# Minibinder design review: a Niveibacterium PqqD family protein

The target was the PqqD family protein of the HPr-rel-A system from Niveibacterium.

Target sequence: MTDARWICREWPDGSVYYDRLTGTTHGLSALAAEVLALPLGSRYDPDSASDAIAARLSLALTPEITAAVGQALDQLKRIELI

Starting binder: SPPLSPDEMTDKFLELLKKVKSPEEAQKAFLRVVAEGNTPVTSLSAAGVEKKGGDVEKFEAMQADWIAYN

Predicted starting complex, target first:
């Protein structure tokens, strides 16, 4: 049986992913976890992801939210979770 | 007060890691530091712990407990 690359454990105040390929532990902020949960179509485009996050969290779409979502996408891509 | 930078988060975690008595405590320390930071992803490996002079054995015990639980 082939083991999954990612081992995820959720805690009340965060999410952690262990990358079995590299041996690296990643802690995700609440926002990063929400971005990760978005459908693939929404995640590839920062503006679409920002719209989805603002809608999901019932927030006004602001430049600050757009910047935060973009940073989350970049970091999630860097660690290959997306 | 301003959130911790990634380097500050790692340093704080490694300080806490010296004091933990179990892998479960190490997991809680890591999550506490993640919750205090303002970066979407905080990443740490045994190699990174070693380079900063941290307790590699306790860090690896935390990871092993994590893997075994899942």
């Amino acid at each position: 049986m082939t083991d999954a690359r990612w081992i995820c454990r959720e805690w009340p105040d965060g999410s952690v992913y262990y990358d079995r390929l590299t041996g690296t532990t990643h802690g995700l902020s609440a926002l990063a976890a929400e971005v990760l949960a978005l459908p693939l179509g929404s995640r590839y485009d920062p503006d679409s992801a920002s719209d989805a996050i603002a809608a999901r969290l019932s927030l006004a779409l602001t430049p600050e939210i757009t910047a935060a979502v973009g940073q989350a996408l970049d970091q999630l891509k860097r660690i290959e979770l997306i | 007060s301003p959130p911790l930078s990634p380097d500050e988060m790692t340093d704080k975690f490694l300080e806490l890691l010296k004091k933990v008595k179990s892998p479960e405590e190490a997991q809680k320390a890591f999550l506490r530091v993640v919750a205090e930071g303002n970066t979407p992803v905080t990443s740490l490996s045994a190699a990174g712990v070693e380079k900063k002079g941290g307790d590699v054995e306790k860090f690896e015990a935390m990871q092993a407990d994590w893997i075994a639980y899942n």

All structures and binding effects were computed, not measured, and may be mistaken.

## Helix 2, the strand and the loop between them

K28->R, applied to the starting binder, yielded a candidate predicted to bind the target about equally well. K28, in helix 2, had no lasting contact with the target, whereas the arginine lay against target W11. Arginine often pairs well with aromatic rings, but this contact brought no evident benefit, and the starting design remained the template.

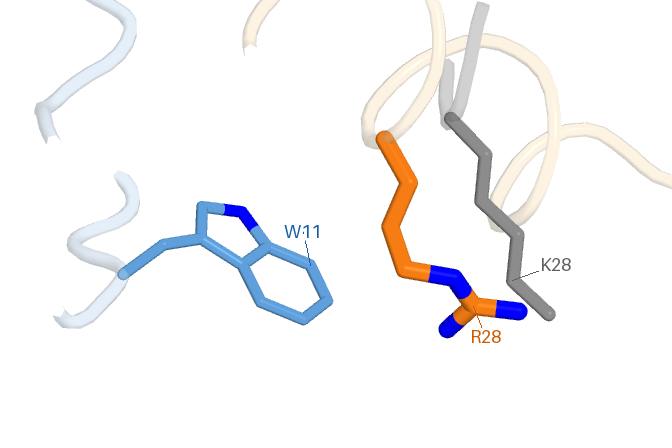
K28->R beside target W11, with the old side chain in gray, the new one in orange and the target residue in blue. The close-ups each come from a single predicted structure, whose polar contacts are dashed; the text follows the consensus of the predictions, so the two can differ.

Against the target, T39->Q made for a better predicted binder. The loop threonine had hydrogen-bonded to target Q75, and the glutamine bonded instead to Q71, a turn away on the same target helix. Binder W66 also gained contact with target T25. The longer amide may have reached a better-placed partner, and this candidate became the template.

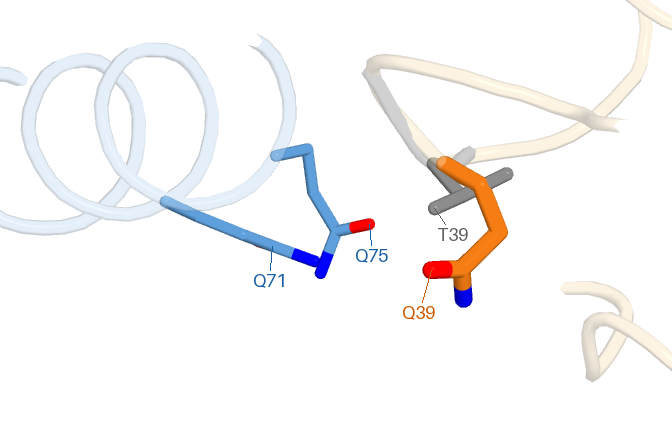
T39->Q with target Q71 and Q75.

Given T42->F, the binder was expected to bind the target better. Both residues at this strand position made a backbone hydrogen bond with target G27, and the ring found no steady partner. Elsewhere, binder S43 settled against target H26, while binder W66 left target T25. These shifts did not clearly explain the gain. F42 joined Q39 in the template.

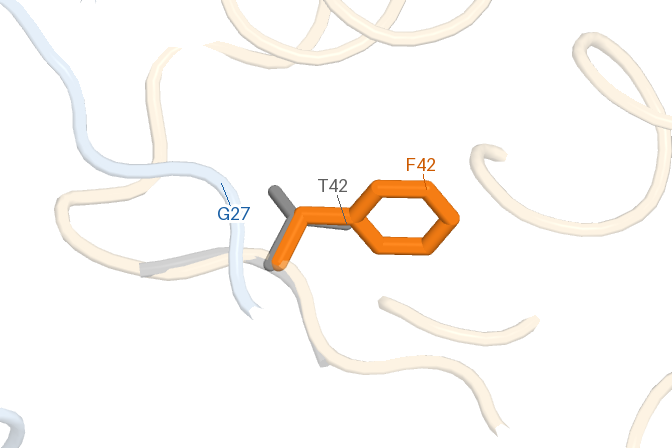
T42->F next to target G27.

The candidate carrying V41->L matched the template in predicted binding. Valine and leucine at this strand position both nestled against target Q75 and I79, suggesting room for a slightly larger aliphatic group but no reward for it. V41 stayed.

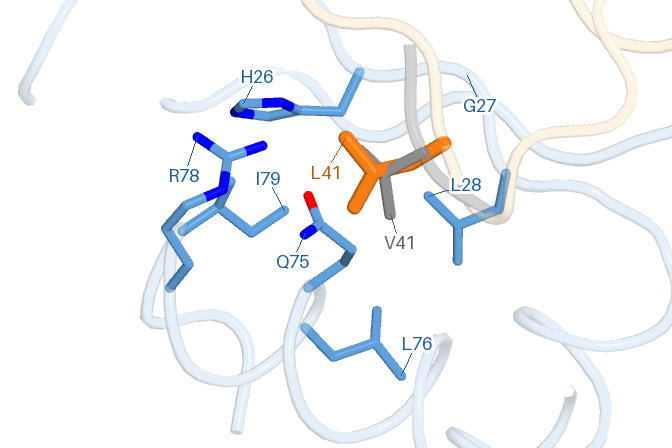
V41->L among target residues including L28, Q75, L76 and I79.

## Helix 4 and the C-terminus

Judged against the template, Q63->Y conferred no appreciable change in modelled binding. The helix 4 glutamine had hydrogen-bonded to target T25 and the backbone of target G23, and tyrosine traded those bonds for packing against target Y18. Binder Q27, L31 and M62 gained contacts with target W11, G27 and T25, respectively, while binder S43 and I67 lost their packing with target H26 and I7. Gains and losses may have cancelled, and Q63 was kept.

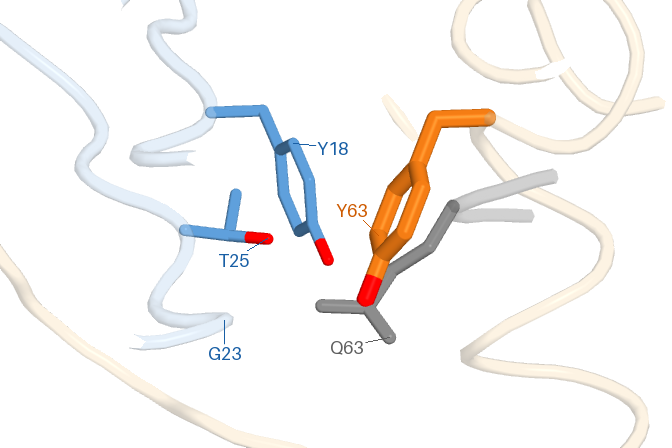
Q63->Y with target Y18, G23 and T25.

I67->L, applied to helix 4, yielded a binder computed to be equivalent to the template. Isoleucine had touched target I7 and Y18; leucine held on to Y18 and exchanged I7 for target R20. Either hydrophobic shape apparently suited this surface, and I67 remained.

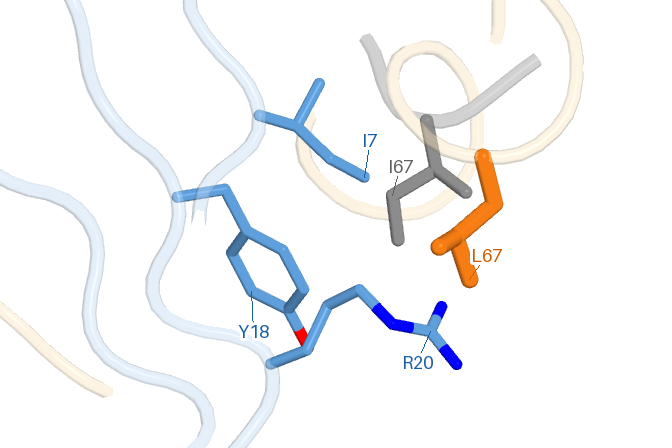
I67->L near target I7, Y18 and R20.

N70->L made for an essentially unchanged binder in the predictions. The terminal residue rested on target I7 in both forms, and binder W66 regained contact with target T25. Leucine was a natural chemical partner for isoleucine, but a chain end may be too mobile to profit. The mutation was not retained.

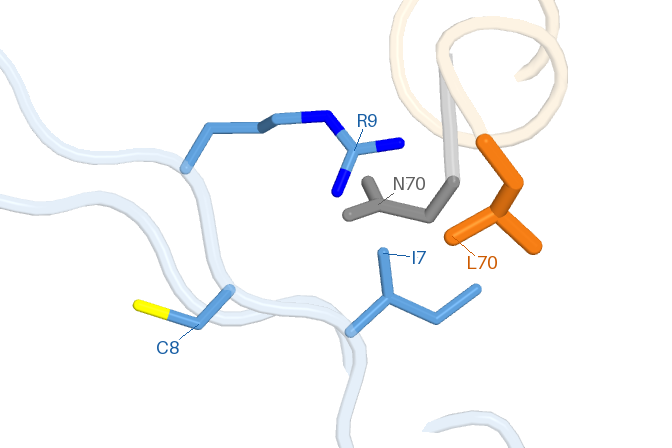
N70->L beside target I7, C8 and R9.

## The strand and the face of helix 2

With S43->L, the binder was expected to bind the target worse. The strand serine had both hydrogen-bonded to and packed against target H26. Leucine touched target T24 and H26, and binder V41 also reached H26, but the hydrogen bond was gone. Extra packing apparently could not replace a small polar partner for the histidine, so S43 stayed.

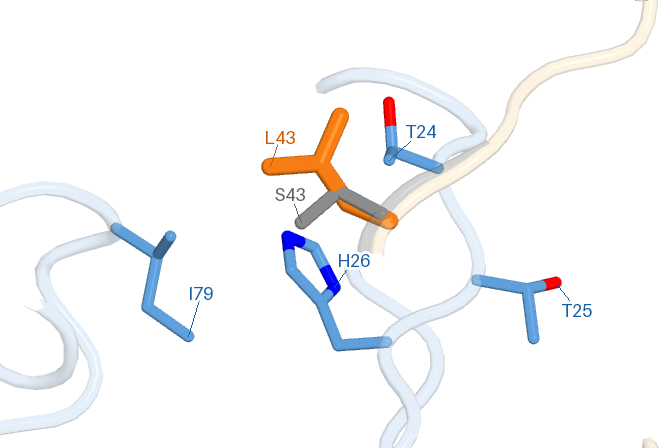
S43->L with target T24, T25, H26 and I79.

The candidate bearing Q27->E was level with the template in computed binding. In helix 2, the glutamine had leaned on target W11, whereas glutamate formed a salt bridge with target R9. The charge pair may only have repaid the lost packing and the cost of shedding water. The template kept Q27.

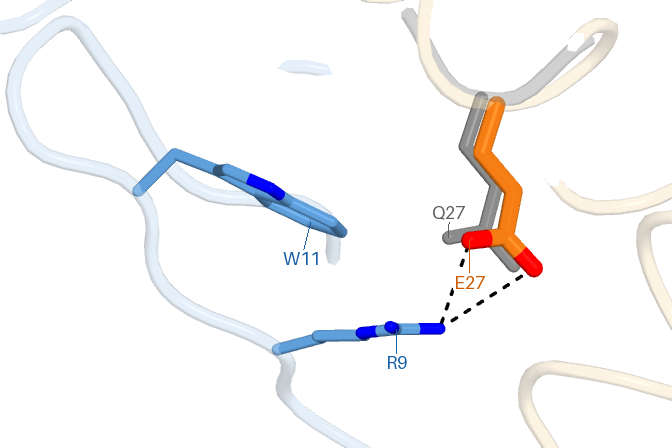
Q27->E with target R9 and W11.

Relative to the template, F42->Q left predicted binding about the same. The backbone bond to target G27 persisted. Elsewhere, binder L31 met target S15, binder W66 met target T25, and binder D65 formed a salt bridge with target R9. Position 42 therefore seemed not to need an aromatic ring, although F42 was retained.

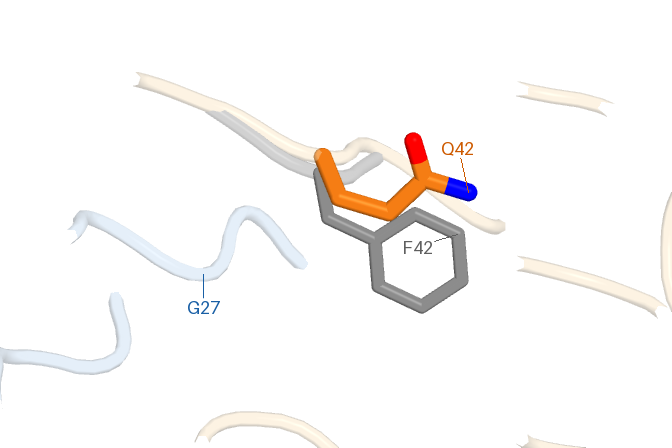
F42->Q next to target G27.

F42->Y yielded a binder modelled as equivalent to the template. Tyrosine preserved the main-chain pairing with target G27, and binder W66 picked up target T25. The added hydroxyl found no steady partner, consistent with the neutral result, and the template was unchanged.

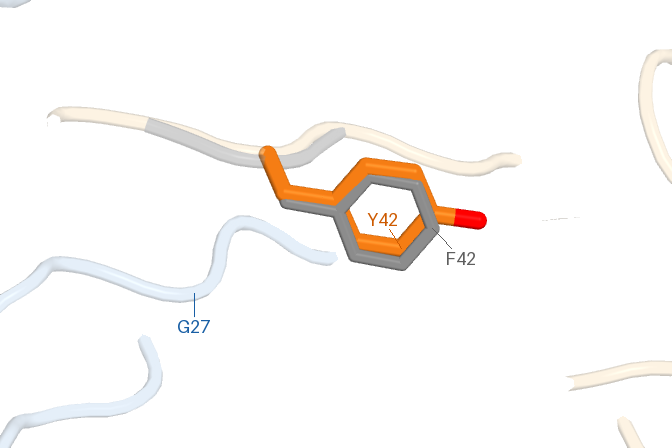
F42->Y beside target G27.

Against the target, F30->Y made for a binder of similar predicted strength. The helix 2 phenylalanine had spread across target V16, T25, H26 and G27. Tyrosine confined itself to T25, touching it and hydrogen-bonding to its backbone. The new bond plausibly offset the narrower packing, and F30 stayed.

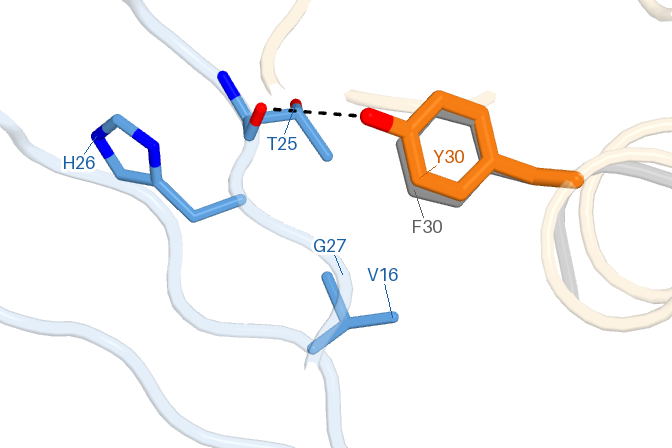
F30->Y with target V16, T25, H26 and G27.

Given F42->E, the binder was predicted to bind the target worse. The backbone bond to target G27 survived and binder V41 gained contact with target L28, so the contacts did not explain the loss. Because the similarly shaped glutamine had been tolerated, negative charge was the likely cause. The mutation was dropped.

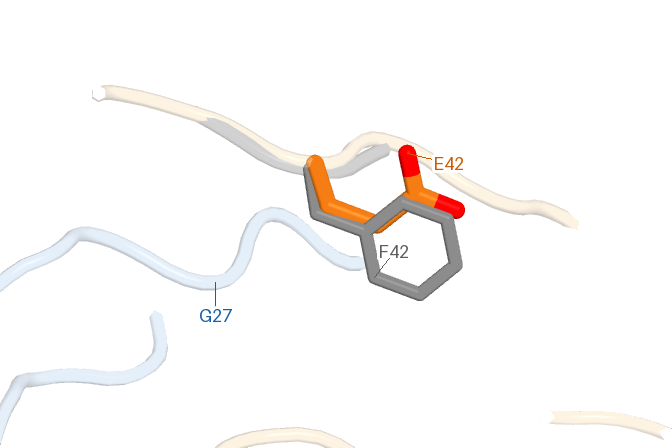
F42->E alongside target G27.

## Side chains along the helices

The candidate carrying Y69->W matched the template in modelled binding. Near the end of helix 4, either ring lay against target R9, presumably offering the arginine a comparable aromatic face. Binder W66 gained contact with target T25, while binder F30 lost target H26. Y69 was kept.

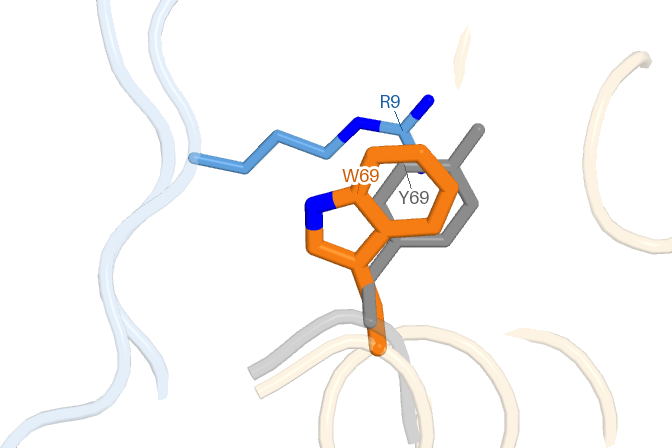
Y69->W beside target R9.

Judged against the template, W66->I conferred improved predicted binding. The helix 4 tryptophan had contacted target R9 and V16, whereas isoleucine sat against target I7 and V16. In helix 2, binder Q27 gained a hydrogen bond to target W11 and packing with V16, and binder L31 reached target S15. The compact aliphatic group may have fitted this hydrophobic patch better and let helix 2 settle. I66 entered the template.

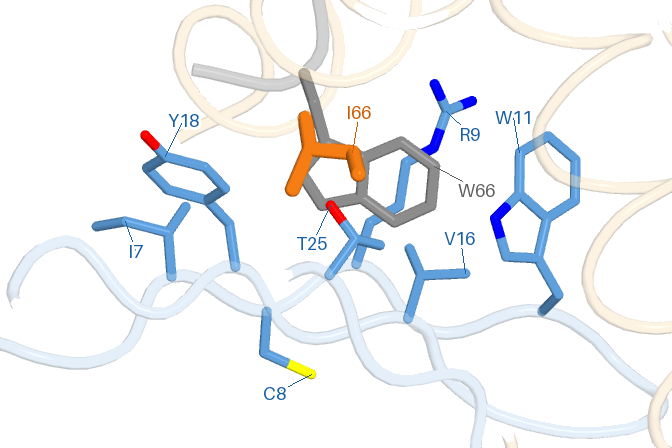
W66->I among target residues including I7, R9, W11 and V16.

F30->L, applied to this new template, yielded a binder of about the same computed strength. Phenylalanine had covered target T25, H26 and G27, while leucine touched target V16 and G27, and binder L31 lost target S15. A ring seemed dispensable so long as a sizeable hydrophobic group occupied the site. F30 remained.

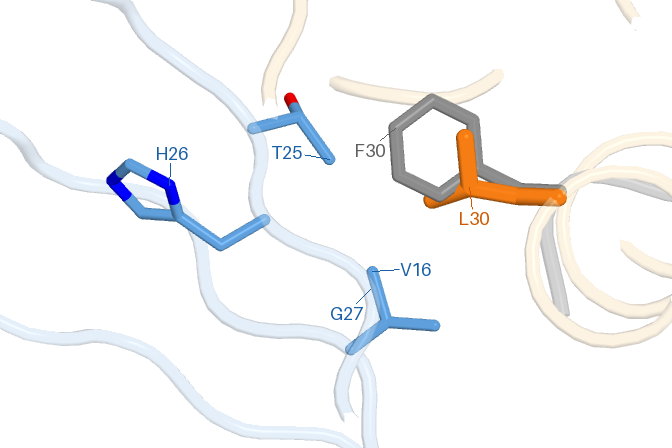
F30->L with target V16, T25, H26 and G27.

A46->Q made for a binder predicted to be neither better nor worse. Neither side chain at this helix 3 position engaged the target steadily, which probably explained the indifference. The template kept A46.

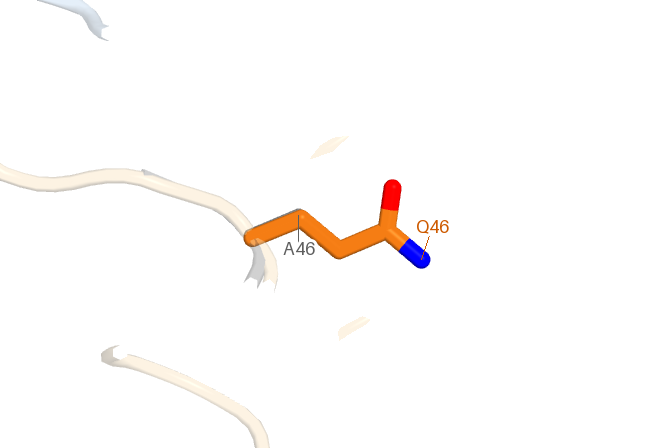
A46->Q, with no target residue close enough to be drawn.

## The strand and helix 4

With V41->Y, the binder was expected to bind the target far worse. Like valine, tyrosine touched target Q75 and I79. It also hydrogen-bonded to Q75, and binder P40 gained a backbone hydrogen bond to target S29, so lost contacts did not account for the drop. Since leucine had been tolerated, the large, rigid ring with its polar tip probably fitted poorly against the target helix. V41 stayed.

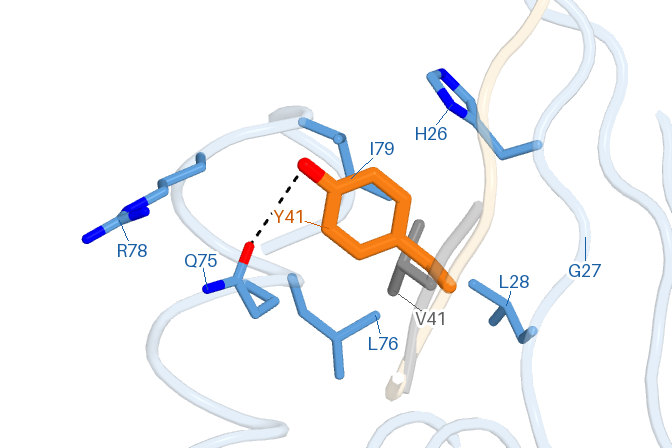
V41->Y among target residues including H26, L28, Q75 and I79.

The candidate bearing Q63->N ran even with the template in predicted binding. The shorter amide kept glutamine's packing against target Y18 and its hydrogen bond to target T25, but no longer reached the backbone of target G23. That bond appeared dispensable, and the mutation was not carried forward.

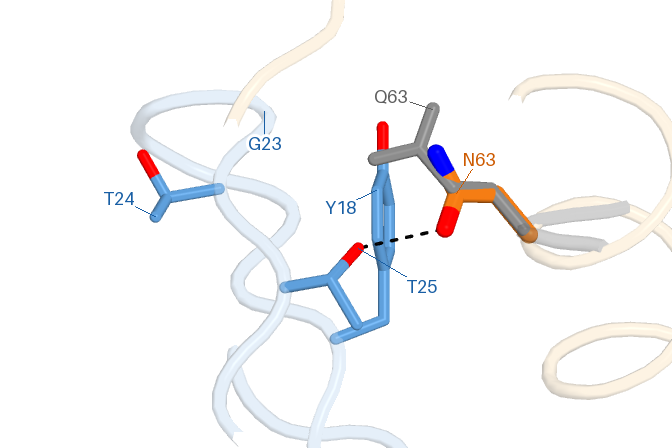
Q63->N with target Y18, G23, T24 and T25.

## The whole interface

The best design combined T39->Q, T42->F and W66->I, and was predicted to bind far better than the starting binder.

Final sequence: SPPLSPDEMTDKFLELLKKVKSPEEAQKAFLRVVAEGNQPVFSLSAAGVEKKGGDVEKFEAMQADIIAYN

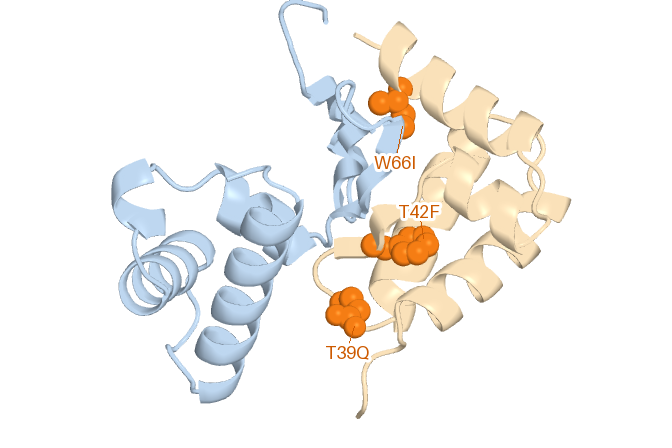
The final complex, with the target in pale blue, the binder in pale orange and the side chains that differ from the start as orange spheres.

The predictions favored a binder that paired its backbone with the target's, through binder P40, F42 and L44 opposite target S29, G27 and T25. Helix 2 added packing, with binder Q27 and L31 on target W11 and V16, and binder F30 across target T25 to G27, where leucine or tyrosine did comparably well. From helix 4, binder Q63 and I67 covered target Y18, while binder D65 and Y69 engaged target R9.

Among side chains, the predictions favored valine or leucine at binder position 41, a small hydrogen-bonding residue at 43, and isoleucine over tryptophan at 66. Position 42 did best with an uncharged residue longer than threonine. Glutamine was preferred to threonine at 39, although its bond to target Q71 was not a steady feature of the final model. Binder positions 27, 28, 46, 63, 67, 69 and 70 tolerated the mutations tried. The changes predicted to weaken binding, and so best avoided, all lay on the binder's strand: a bulky aromatic at 41 above all, a negative charge at 42, and a larger hydrophobic residue in place of S43.